The target was a PH domain-containing protein from Marininema, possibly just one domain of it.

Target sequence: MPTTLEFDIKATKEQLFTHLESEEHVKKWFETLEKLQIESVMHDGAIRKGSPLTMEVRSGKVSQTFQGEVIAYRKPELFGIRLQLTHIIVDLFIEFINKKNGVQLQCDCEIGIPEGANQVRARLRSWQVKHLLYTRLKRLKSIAEKEKVSV

Starting minibinder: DEEDERVFERFAELYKYYVLEPGDDAEELAVAMAAKNYFSKNPKMLDRFFELVVEVEAELEERERRRR

Folding the sequences together gives this model.
Amino acid sequence: MPTTLEFDIKATKEQLFTHLESEEHVKKWFETLEKLQIESVMHDGAIRKGSPLTMEVRSGKVSQTFQGEVIAYRKPELFGIRLQLTHIIVDLFIEFINKKNGVQLQCDCEIGIPEGANQVRARLRSWQVKHLLYTRLKRLKSIAEKEKVSV
Amino acid sequence: DEEDERVFERFAELYKYYVLEPGDDAEELAVAMAAKNYFSKNPKMLDRFFELVVEVEAELEERERRRR
Repeated sequence: MPTTLEFDIKATKEQLFTHLESEEHVKKWFETLEKLQIESVMHDGAIRKGSPLTMEVRSGKVSQTFQGEVIAYRKPELFGIRLQLTHIIVDLFIEFINKKNGVQLQCDCEIGIPEGANQVRARLRSWQVKHLLYTRLKRLKSIAEKEKVSV
Repeated sequence: DEEDERVFERFAELYKYYVLEPGDDAEELAVAMAAKNYFSKNPKMLDRFFELVVEVEAELEERERRRR
């Protein structure tokens, strides 16, 4: 079941896309992130579809490590990842669309529940993911707009 | 605010009990549904609830590791 979030942001696609590509940038709007490593599958070190990723997130007294991969990459318009979380698999797509006075960030979140997963816990984790996406992307909007002088 | 803390502690106690102890899936579902209804209206406590969920899952995994 897909969930779509939209944010109108007074920034450029290039600025916003930079905030998705590295641990240093992602940590600015995703404060509980402890590690983000995206491995290159190319000789030039570039990120592309198929690049493996590792994400480490702190939740209270516990840190969890998740494996995933880049499933879409078209700089500066589209970035997509698949994450294997506890009880669920999350496909996340972020797209930037030029608008009259800025850029619209569209985030599509598709959650799969693997066969045999605990349904109650999978639904709780899905709720957590959707909550995090909303609050963290709202923070990304705030940070990006502070970097750009309003016109 | 002190009442919010008491409500959270009651949910934490119930959630730990029904997840960590062998029990009825219906009660785990009921506690999860009640938590969703309550914490959707209190976003500040929602983050703490999700931290609890992750911590309980980690404890459950540790108990399962020890039994093997």

All structures and binding effects here were computed by a model, and none was measured.

## Candidate 1

The starting design served as the template, and the first substitution was Phe49 to Lys, in binder helix 3. Phe49 had rested against the target's Trp127. When evaluated, this binder was predicted to bind far more weakly than the template. No reliable pose emerged. A charged chain probably made a poor replacement for a ring beside tryptophan, and it may also have disturbed the binder's fold.

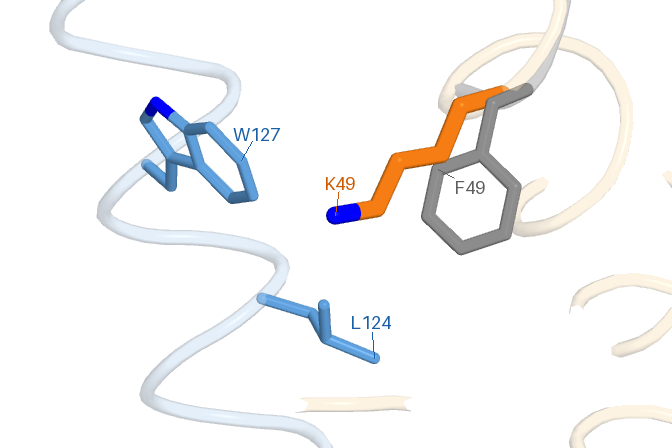
Phe49 to Lys near Leu124 and Trp127, with the old side chain gray, the new one orange and target residues blue. Throughout, dashed lines are the polar contacts of just the one model drawn; some don't hold up in repeat predictions, and the text doesn't count them.

## Candidate 2

Next came Ala32 to Tyr, in helix 2, and Phe50 to Met, in helix 3. Ala32 had touched the target's Leu124, while Phe50 lay against its Trp127, Gln128 and His131. Carrying both, the binder formed a weaker predicted interaction. Tyr32 reached Trp127 and hydrogen-bonded to the Leu124 backbone, but binder residues Met50 and Leu46 lost Trp127. The bulky tyrosine may have crowded its neighbours.

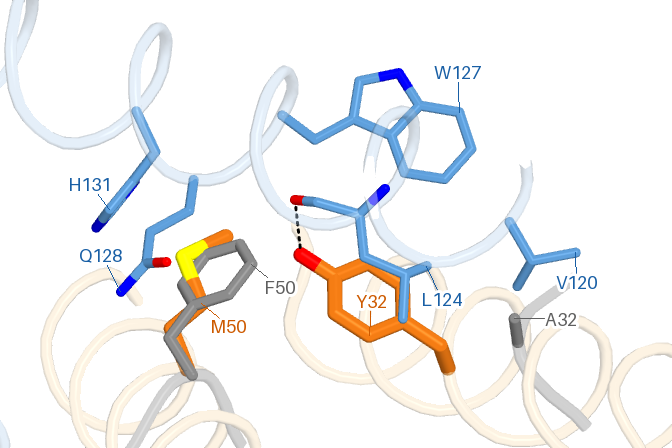
Ala32 to Tyr and Phe50 to Met near target Leu124, Trp127, Gln128 and His131.

## Candidate 3

Phe50 to Met returned, now with Glu51 to Asp. Besides Phe50's contacts around target Trp127, this involved Glu51's with target Ser59 and Gly60. The substitutions spared predicted affinity, and the template stayed. Met50 kept the ring's partners and added Leu132, while Asp51 hydrogen-bonded to the Gly60 backbone. Methionine seemed tolerable here, which cast suspicion on Tyr32 in the previous candidate.

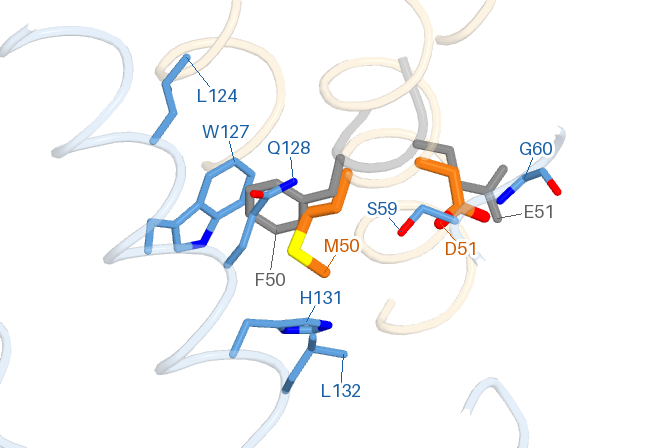
Phe50 to Met and Glu51 to Asp near target Ser59, Gly60, Trp127, His131 and Leu132.

## Candidate 4

In helix 2, we come to Leu29 to Phe. The leucine had leaned on the target's Val120. The predicted result was parity, so the template was unchanged. Phe29 also met Val120, suggesting that either hydrophobic side chain could cover it, although binder Glu55 lost its hydrogen bond to the backbone of target Lys61.

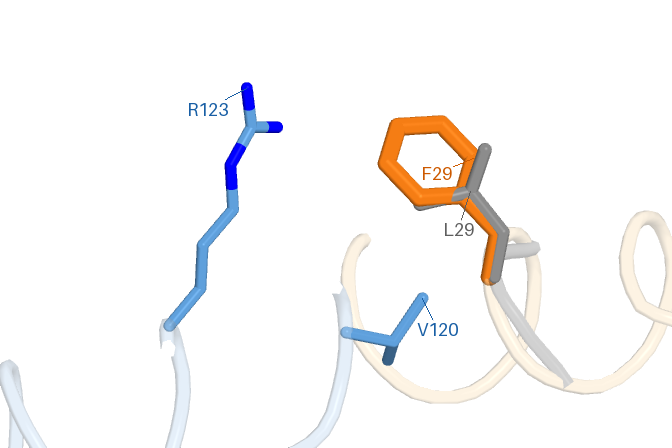
Leu29 to Phe beside target Val120 and Arg123.

## Candidate 5

This candidate combined Glu28 to Leu with Ala32 to Met. Glu28 had formed a salt bridge with target Arg121, and Ala32 had sat against target Leu124. The variant was predicted to bind worse. Leu28 touched Val120 instead, and Met32 met Arg123 and Leu124. Either the lost charge pair or the extra bulk at position 32 could have been responsible.

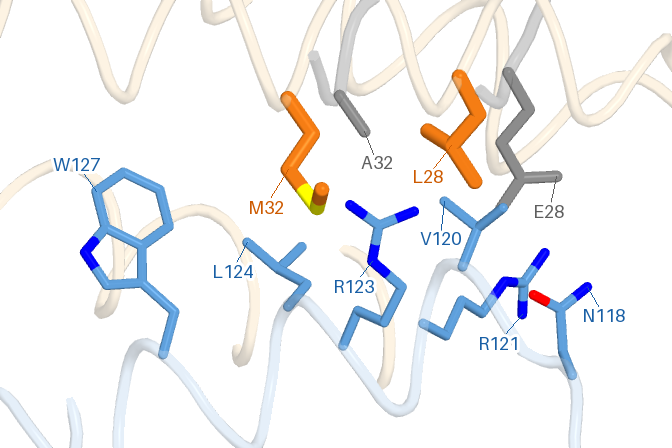
Glu28 to Leu and Ala32 to Met near target Val120, Arg121, Arg123 and Leu124.

## Candidate 6

Here the substitutions were Lys36 to Val, in helix 2, and Val54 to Ser, in helix 3. Lys36 had touched the target's Trp127, and Val54 its Ser59, Val62 and Gln64. On evaluation, this binder was predicted to bind more strongly, and it became the template. Val36 still met Trp127, while Ser54 traded packing for a hydrogen bond to Ser59. Removing a charge beside the tryptophan may have helped, but the pair could not be separated.

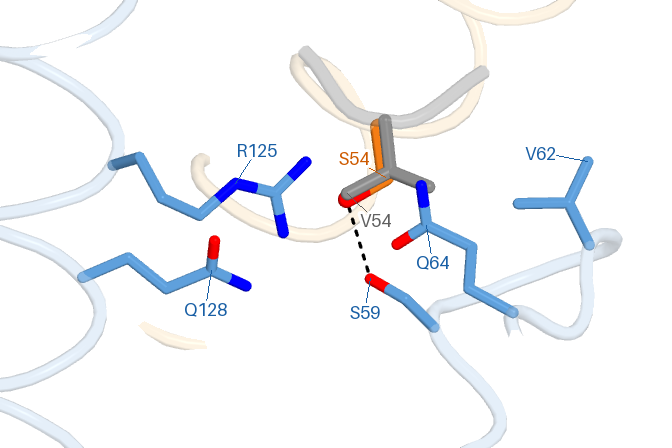
Val54 to Ser near target Ser59, Val62 and Gln64.

## Candidate 7

Asp47 to Gln came with Glu55 to Asp, both in helix 3. In the template, Asp47 hydrogen-bonded to target His131 and paired with target Arg136, while Glu55 touched target Gly60 and Lys61, bonding to the latter's backbone. With these substitutions, the modelled interaction was far weaker. Gln47 only grazed His131, Leu132 and Arg136, whereas Asp55 kept the backbone bond. Losing the negative charge at 47 was the likelier cause.

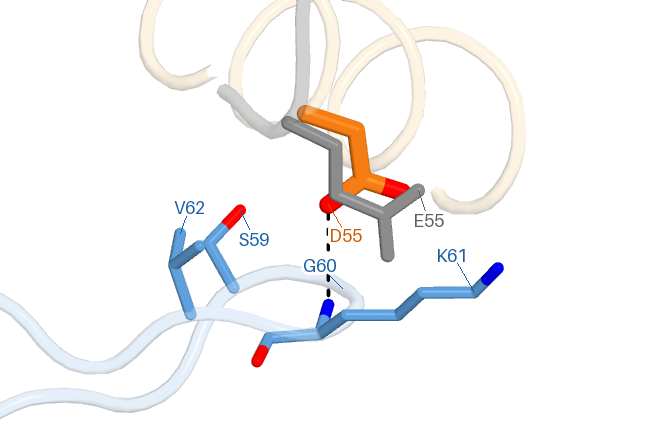
Glu55 to Asp beside target Gly60 and Lys61.

## Candidate 8

Back in helix 2, the substitutions were Glu28 to Ser and Met33 to Arg. Glu28 had contacted the target's Val120 and Arg121, and Met33 its Trp127. The pair boosted predicted affinity and was carried forward. Ser28 gave up the salt bridge, Arg33 lay on Trp127 close to the like-charged Arg123, and binder Asp25 gained a hydrogen bond to target Asn118. Arginine can stack on an aromatic ring, but these contacts did not clearly explain the gain.

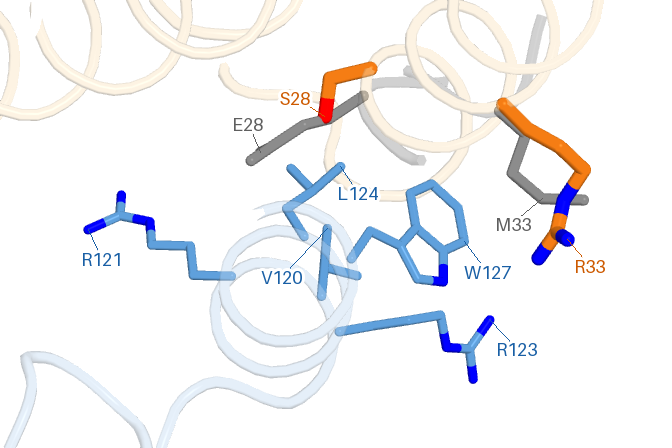
Glu28 to Ser and Met33 to Arg near target Val120, Arg121, Arg123 and Trp127.

## Candidate 9

Phe50 to Tyr was paired with Ala58 to Val, further along helix 3. Phe50 had covered target Trp127, Gln128 and His131, while Ala58 just brushed target Val62. The prediction was parity, and neither was kept. Tyr50 preserved the ring's contacts and Val58 packed against Val62 and Gln64, but binder Ser54 lost its bond to Ser59, perhaps offsetting the added packing.

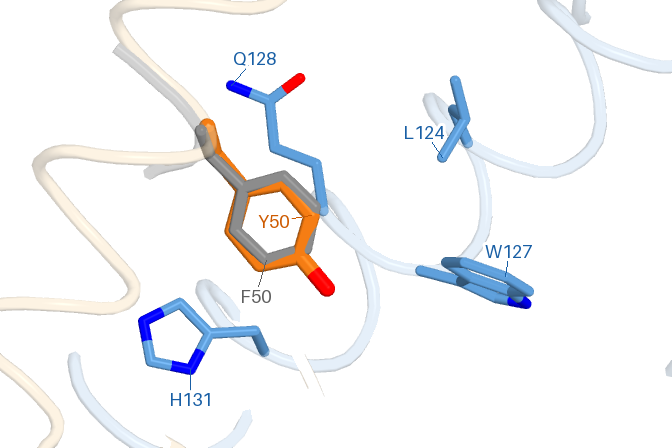
Phe50 to Tyr near target Trp127, Gln128 and His131.

## Candidate 10

Leu46 to Met changed a helix 3 residue that had rested on target His131. This variant was expected to bind about as well as the template, which remained in place. Met46 met the same histidine, and binder Ser28 picked up a hydrogen bond to target Arg121. A similarly sized hydrophobic chain apparently did the same job.

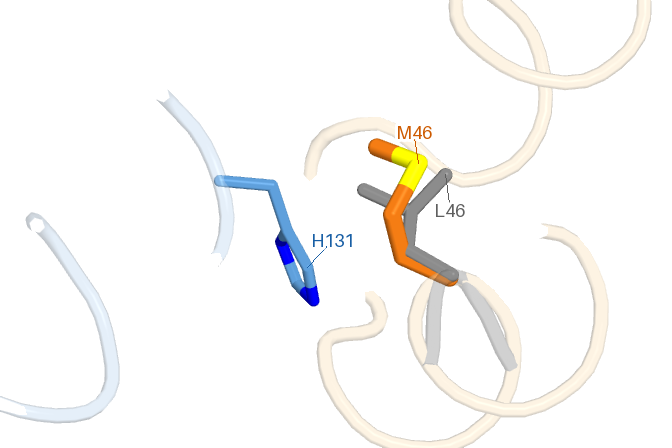
Leu46 to Met beside target His131.

## Candidate 11

Arg33 to Met was combined with Glu64 to Arg. Arg33 had lain on target Trp127 near Arg123, while the binder's Glu64, late in helix 3, had no lasting target contact. Once evaluated, this binder was predicted to bind more weakly. Met33 still touched Trp127, and Arg64 found no steady partner. That hinted at a preference for arginine at 33, though added positive charge at 64 might have been unwelcome near an arginine-rich target.

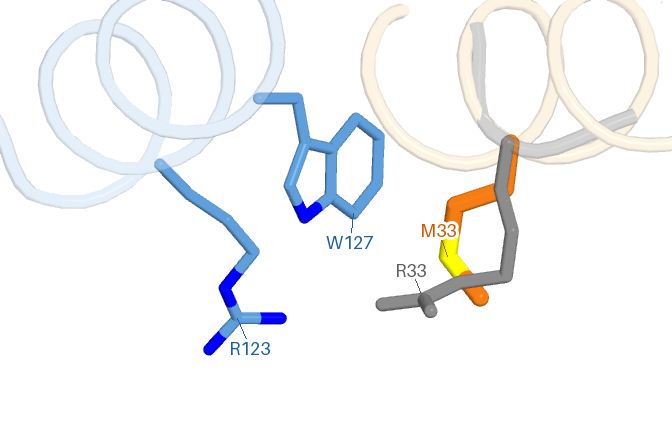
Arg33 to Met near target Arg123 and Trp127.

## Candidate 12

Now consider Phe50 to Ile with Glu51 to Gln. Phe50 had covered the target's Trp127, Gln128 and His131, and Glu51 its Ser59 and Gly60. Carrying these, the binder formed a far weaker predicted interaction. Ile50 kept the same partners, but Gln51 had no stable contact, and binder Glu55 let go of target Lys61. The hold on that loop apparently loosened, whether through the lost charge or the branched isoleucine's fit.

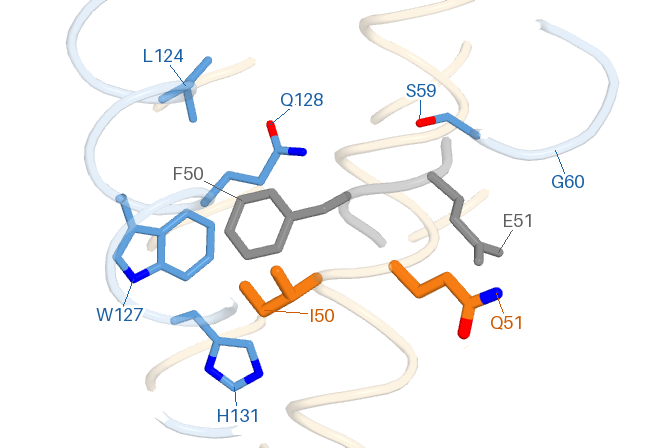
Phe50 to Ile and Glu51 to Gln near target Ser59, Gly60, Trp127 and His131.

## Candidate 13

Phe50 to Gln came with Glu57 to Arg, also in helix 3. Phe50 had packed around target Trp127, while Glu57 hydrogen-bonded to target His87 and formed a salt bridge with target Arg125. The substitutions severely compromised predicted affinity. The model could not place the binder with confidence. A polar group on the aromatic patch, or a positive charge facing Arg125, could each have done the damage.

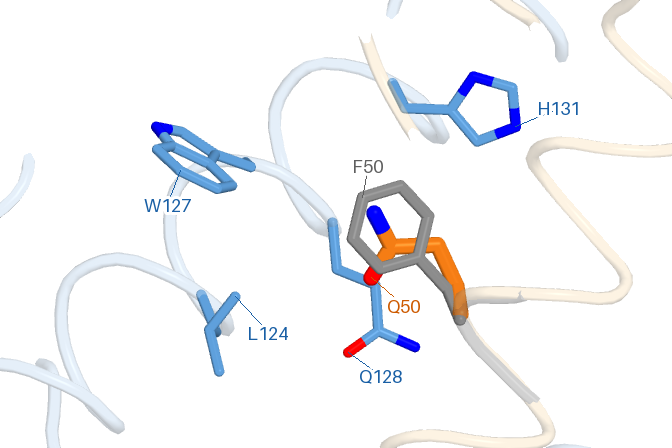
Phe50 to Gln, overlaid on the template's pose, near target Trp127, Gln128 and His131.

## Candidate 14

Ala32 to Tyr reappeared, alongside Glu57 to Leu. Ala32 had touched the target's Leu124, and Glu57 had engaged its His87 and Arg125. The result was a large predicted loss. Again there was no trustworthy pose. Leucine could not supply the glutamate's polar bonds, and tyrosine may have been too large, so both remained suspects.

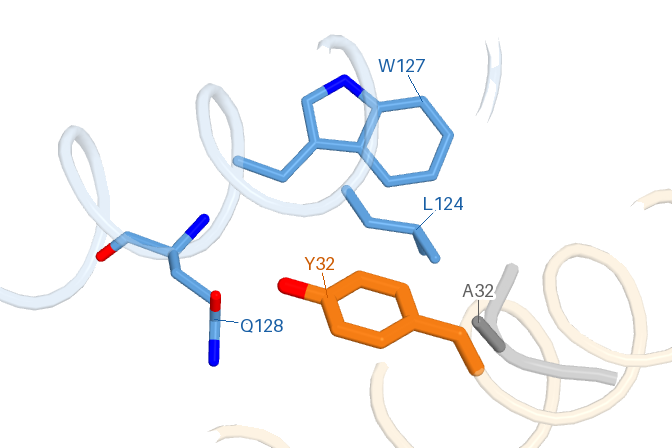
Ala32 to Tyr near target Leu124, Trp127 and Gln128.

## Candidate 15

Phe50 to Tyr was then tested alone, at the site against target Trp127, Gln128 and His131. The variant was predicted to bind about as well, and the template stood. Tyr50 retained all those partners, suggesting that the ring did the work and the hydroxyl added little.

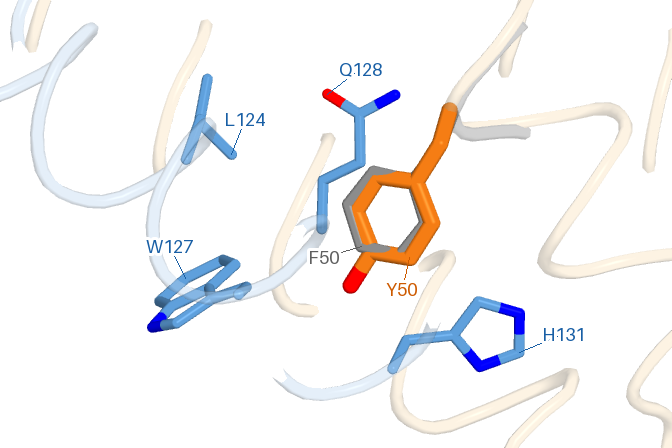
Phe50 to Tyr against target Trp127, Gln128 and His131.

## Candidate 16

Leu29 to Phe was revisited in a template where the leucine touched target Val120, Arg123, Leu124 and Trp127. Evaluated here, the binder was predicted to bind about as strongly as the template, and did not replace it. Phe29 met the same residues, while binder Arg33 no longer sat close to Arg123. Leucine apparently already gave enough hydrophobic cover.

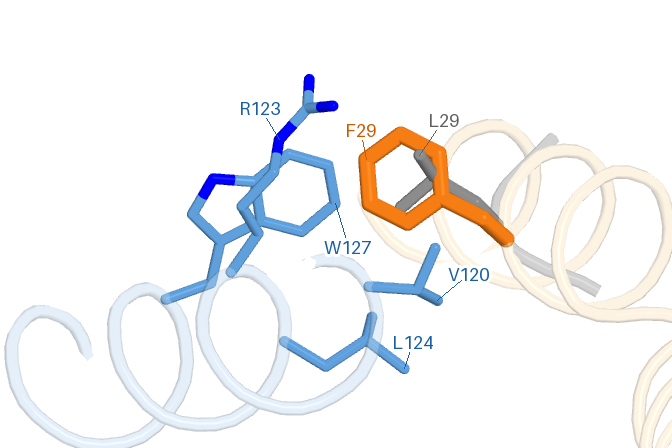
Leu29 to Phe among target Val120, Arg123, Leu124 and Trp127.

## Candidate 17

This candidate joined Arg33 to Glu with Phe50 to Ala. Both old residues had touched target Trp127, with Arg33 also near its Arg123 and Phe50 on its Gln128 and His131. With this pair, the computed interaction was far weaker. Glu33 formed a salt bridge with Arg123 but left Trp127, Ala50 lost His131, and binder Asp47 lost its pairing with target Arg136. New charge pairs apparently could not repay the missing packing.

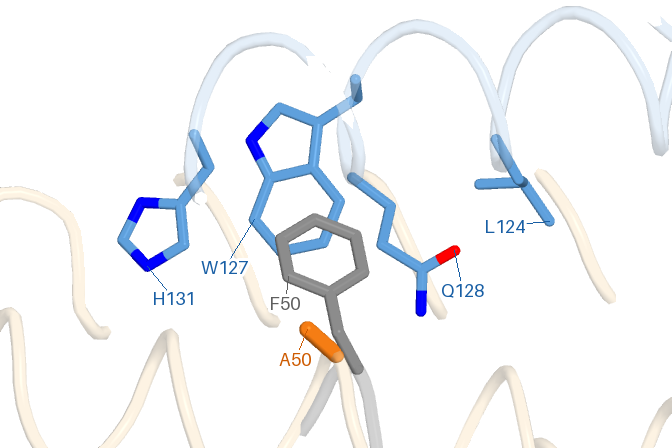
Phe50 to Ala near target Trp127, Gln128 and His131.

## Candidate 18

Ala32 to Lys and Arg33 to Gly changed neighbours that had touched target Leu124 and Trp127, respectively. These substitutions sharply compromised predicted affinity. Neither new residue held a contact, the pose shifted, and binder Asp25 and Leu29 left target Val120. Lysine probably suited the hydrophobic leucine poorly, while glycine removed a side chain and may have loosened helix 2.

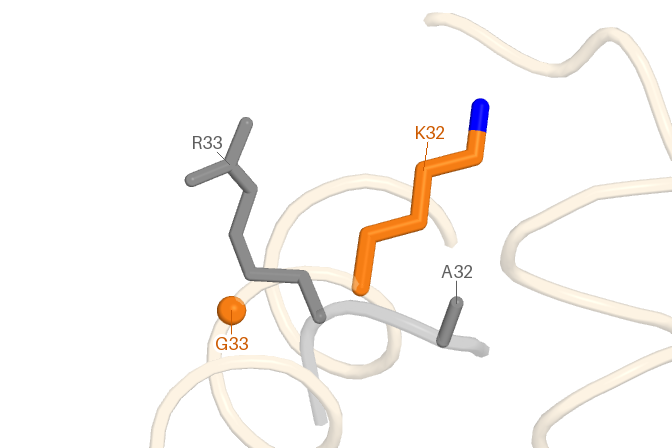
Ala32 to Lys and Arg33 to Gly, with the old binder overlaid on the new pose and no target residue drawn.

## Candidate 19

Ser54 to Val restored the starting residue where serine had hydrogen-bonded to target Ser59. This brought a predicted gain, and the candidate became the template. Val54 packed against Ser59 and Val62, so nonpolar contact seemed worth more than the hydrogen bond. In hindsight, Val36 probably drove the gain in candidate 6, although the background had since changed.

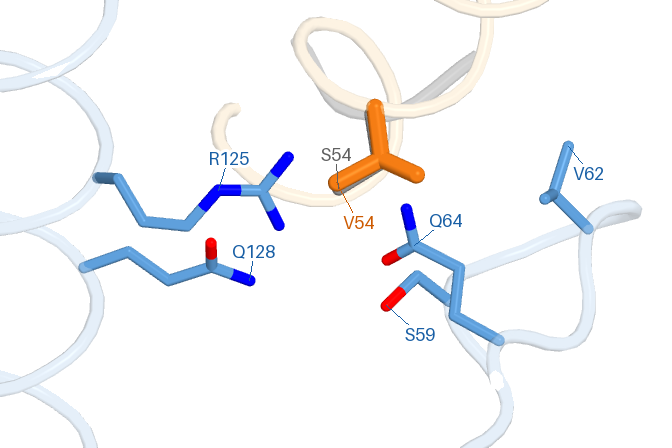
Ser54 to Val near target Ser59, Val62 and Gln64.

## The design and its lessons

Candidate 19 was the best overall, with a confidently modelled interface and far stronger predicted binding than the start. It retained Glu28 to Ser, Met33 to Arg and Lys36 to Val, although neither Ser28 nor Val36 ended with a steady target contact.

Final sequence: DEEDERVFERFAELYKYYVLEPGDDAESLAVARAAVNYFSKNPKMLDRFFELVVEVEAELEERERRRR

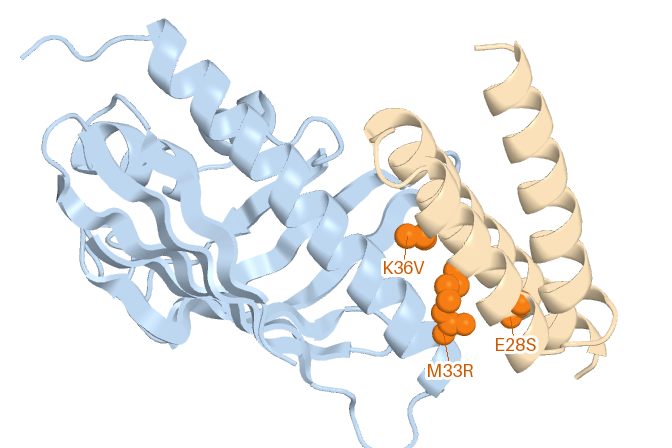
The final complex, with the target pale blue, the binder pale orange and side chains that differ from the start as orange spheres.

The predictions favored hydrophobic cover for the target helix bearing Val120, Leu124, Trp127 and His131. On the binder, that meant Leu or Phe at 29, Leu or Met at 46, and Phe or Tyr at 50, possibly Met. Tyr15 and a small Ala32 met Leu124, Arg33 lay on Trp127, and Val outperformed Ser at 54, against the target's Ser59 and Val62.

Around this packing, the predictions favored acidic binder residues: Asp47 facing His131 and Arg136, Glu57 facing His87 and Arg125, and positions 51 and 55 along the target's Ser59 to Lys61 stretch. Asp25 added a hydrogen bond to Asn118.

They disfavored lysine at 49, larger residues at 32, Ala, Ile or Gln at 50, Glu or Gly at 33, and losing the acid at 47, 51 or 57. Only the first warning came from a lone substitution, so the others remained inferences from pairs.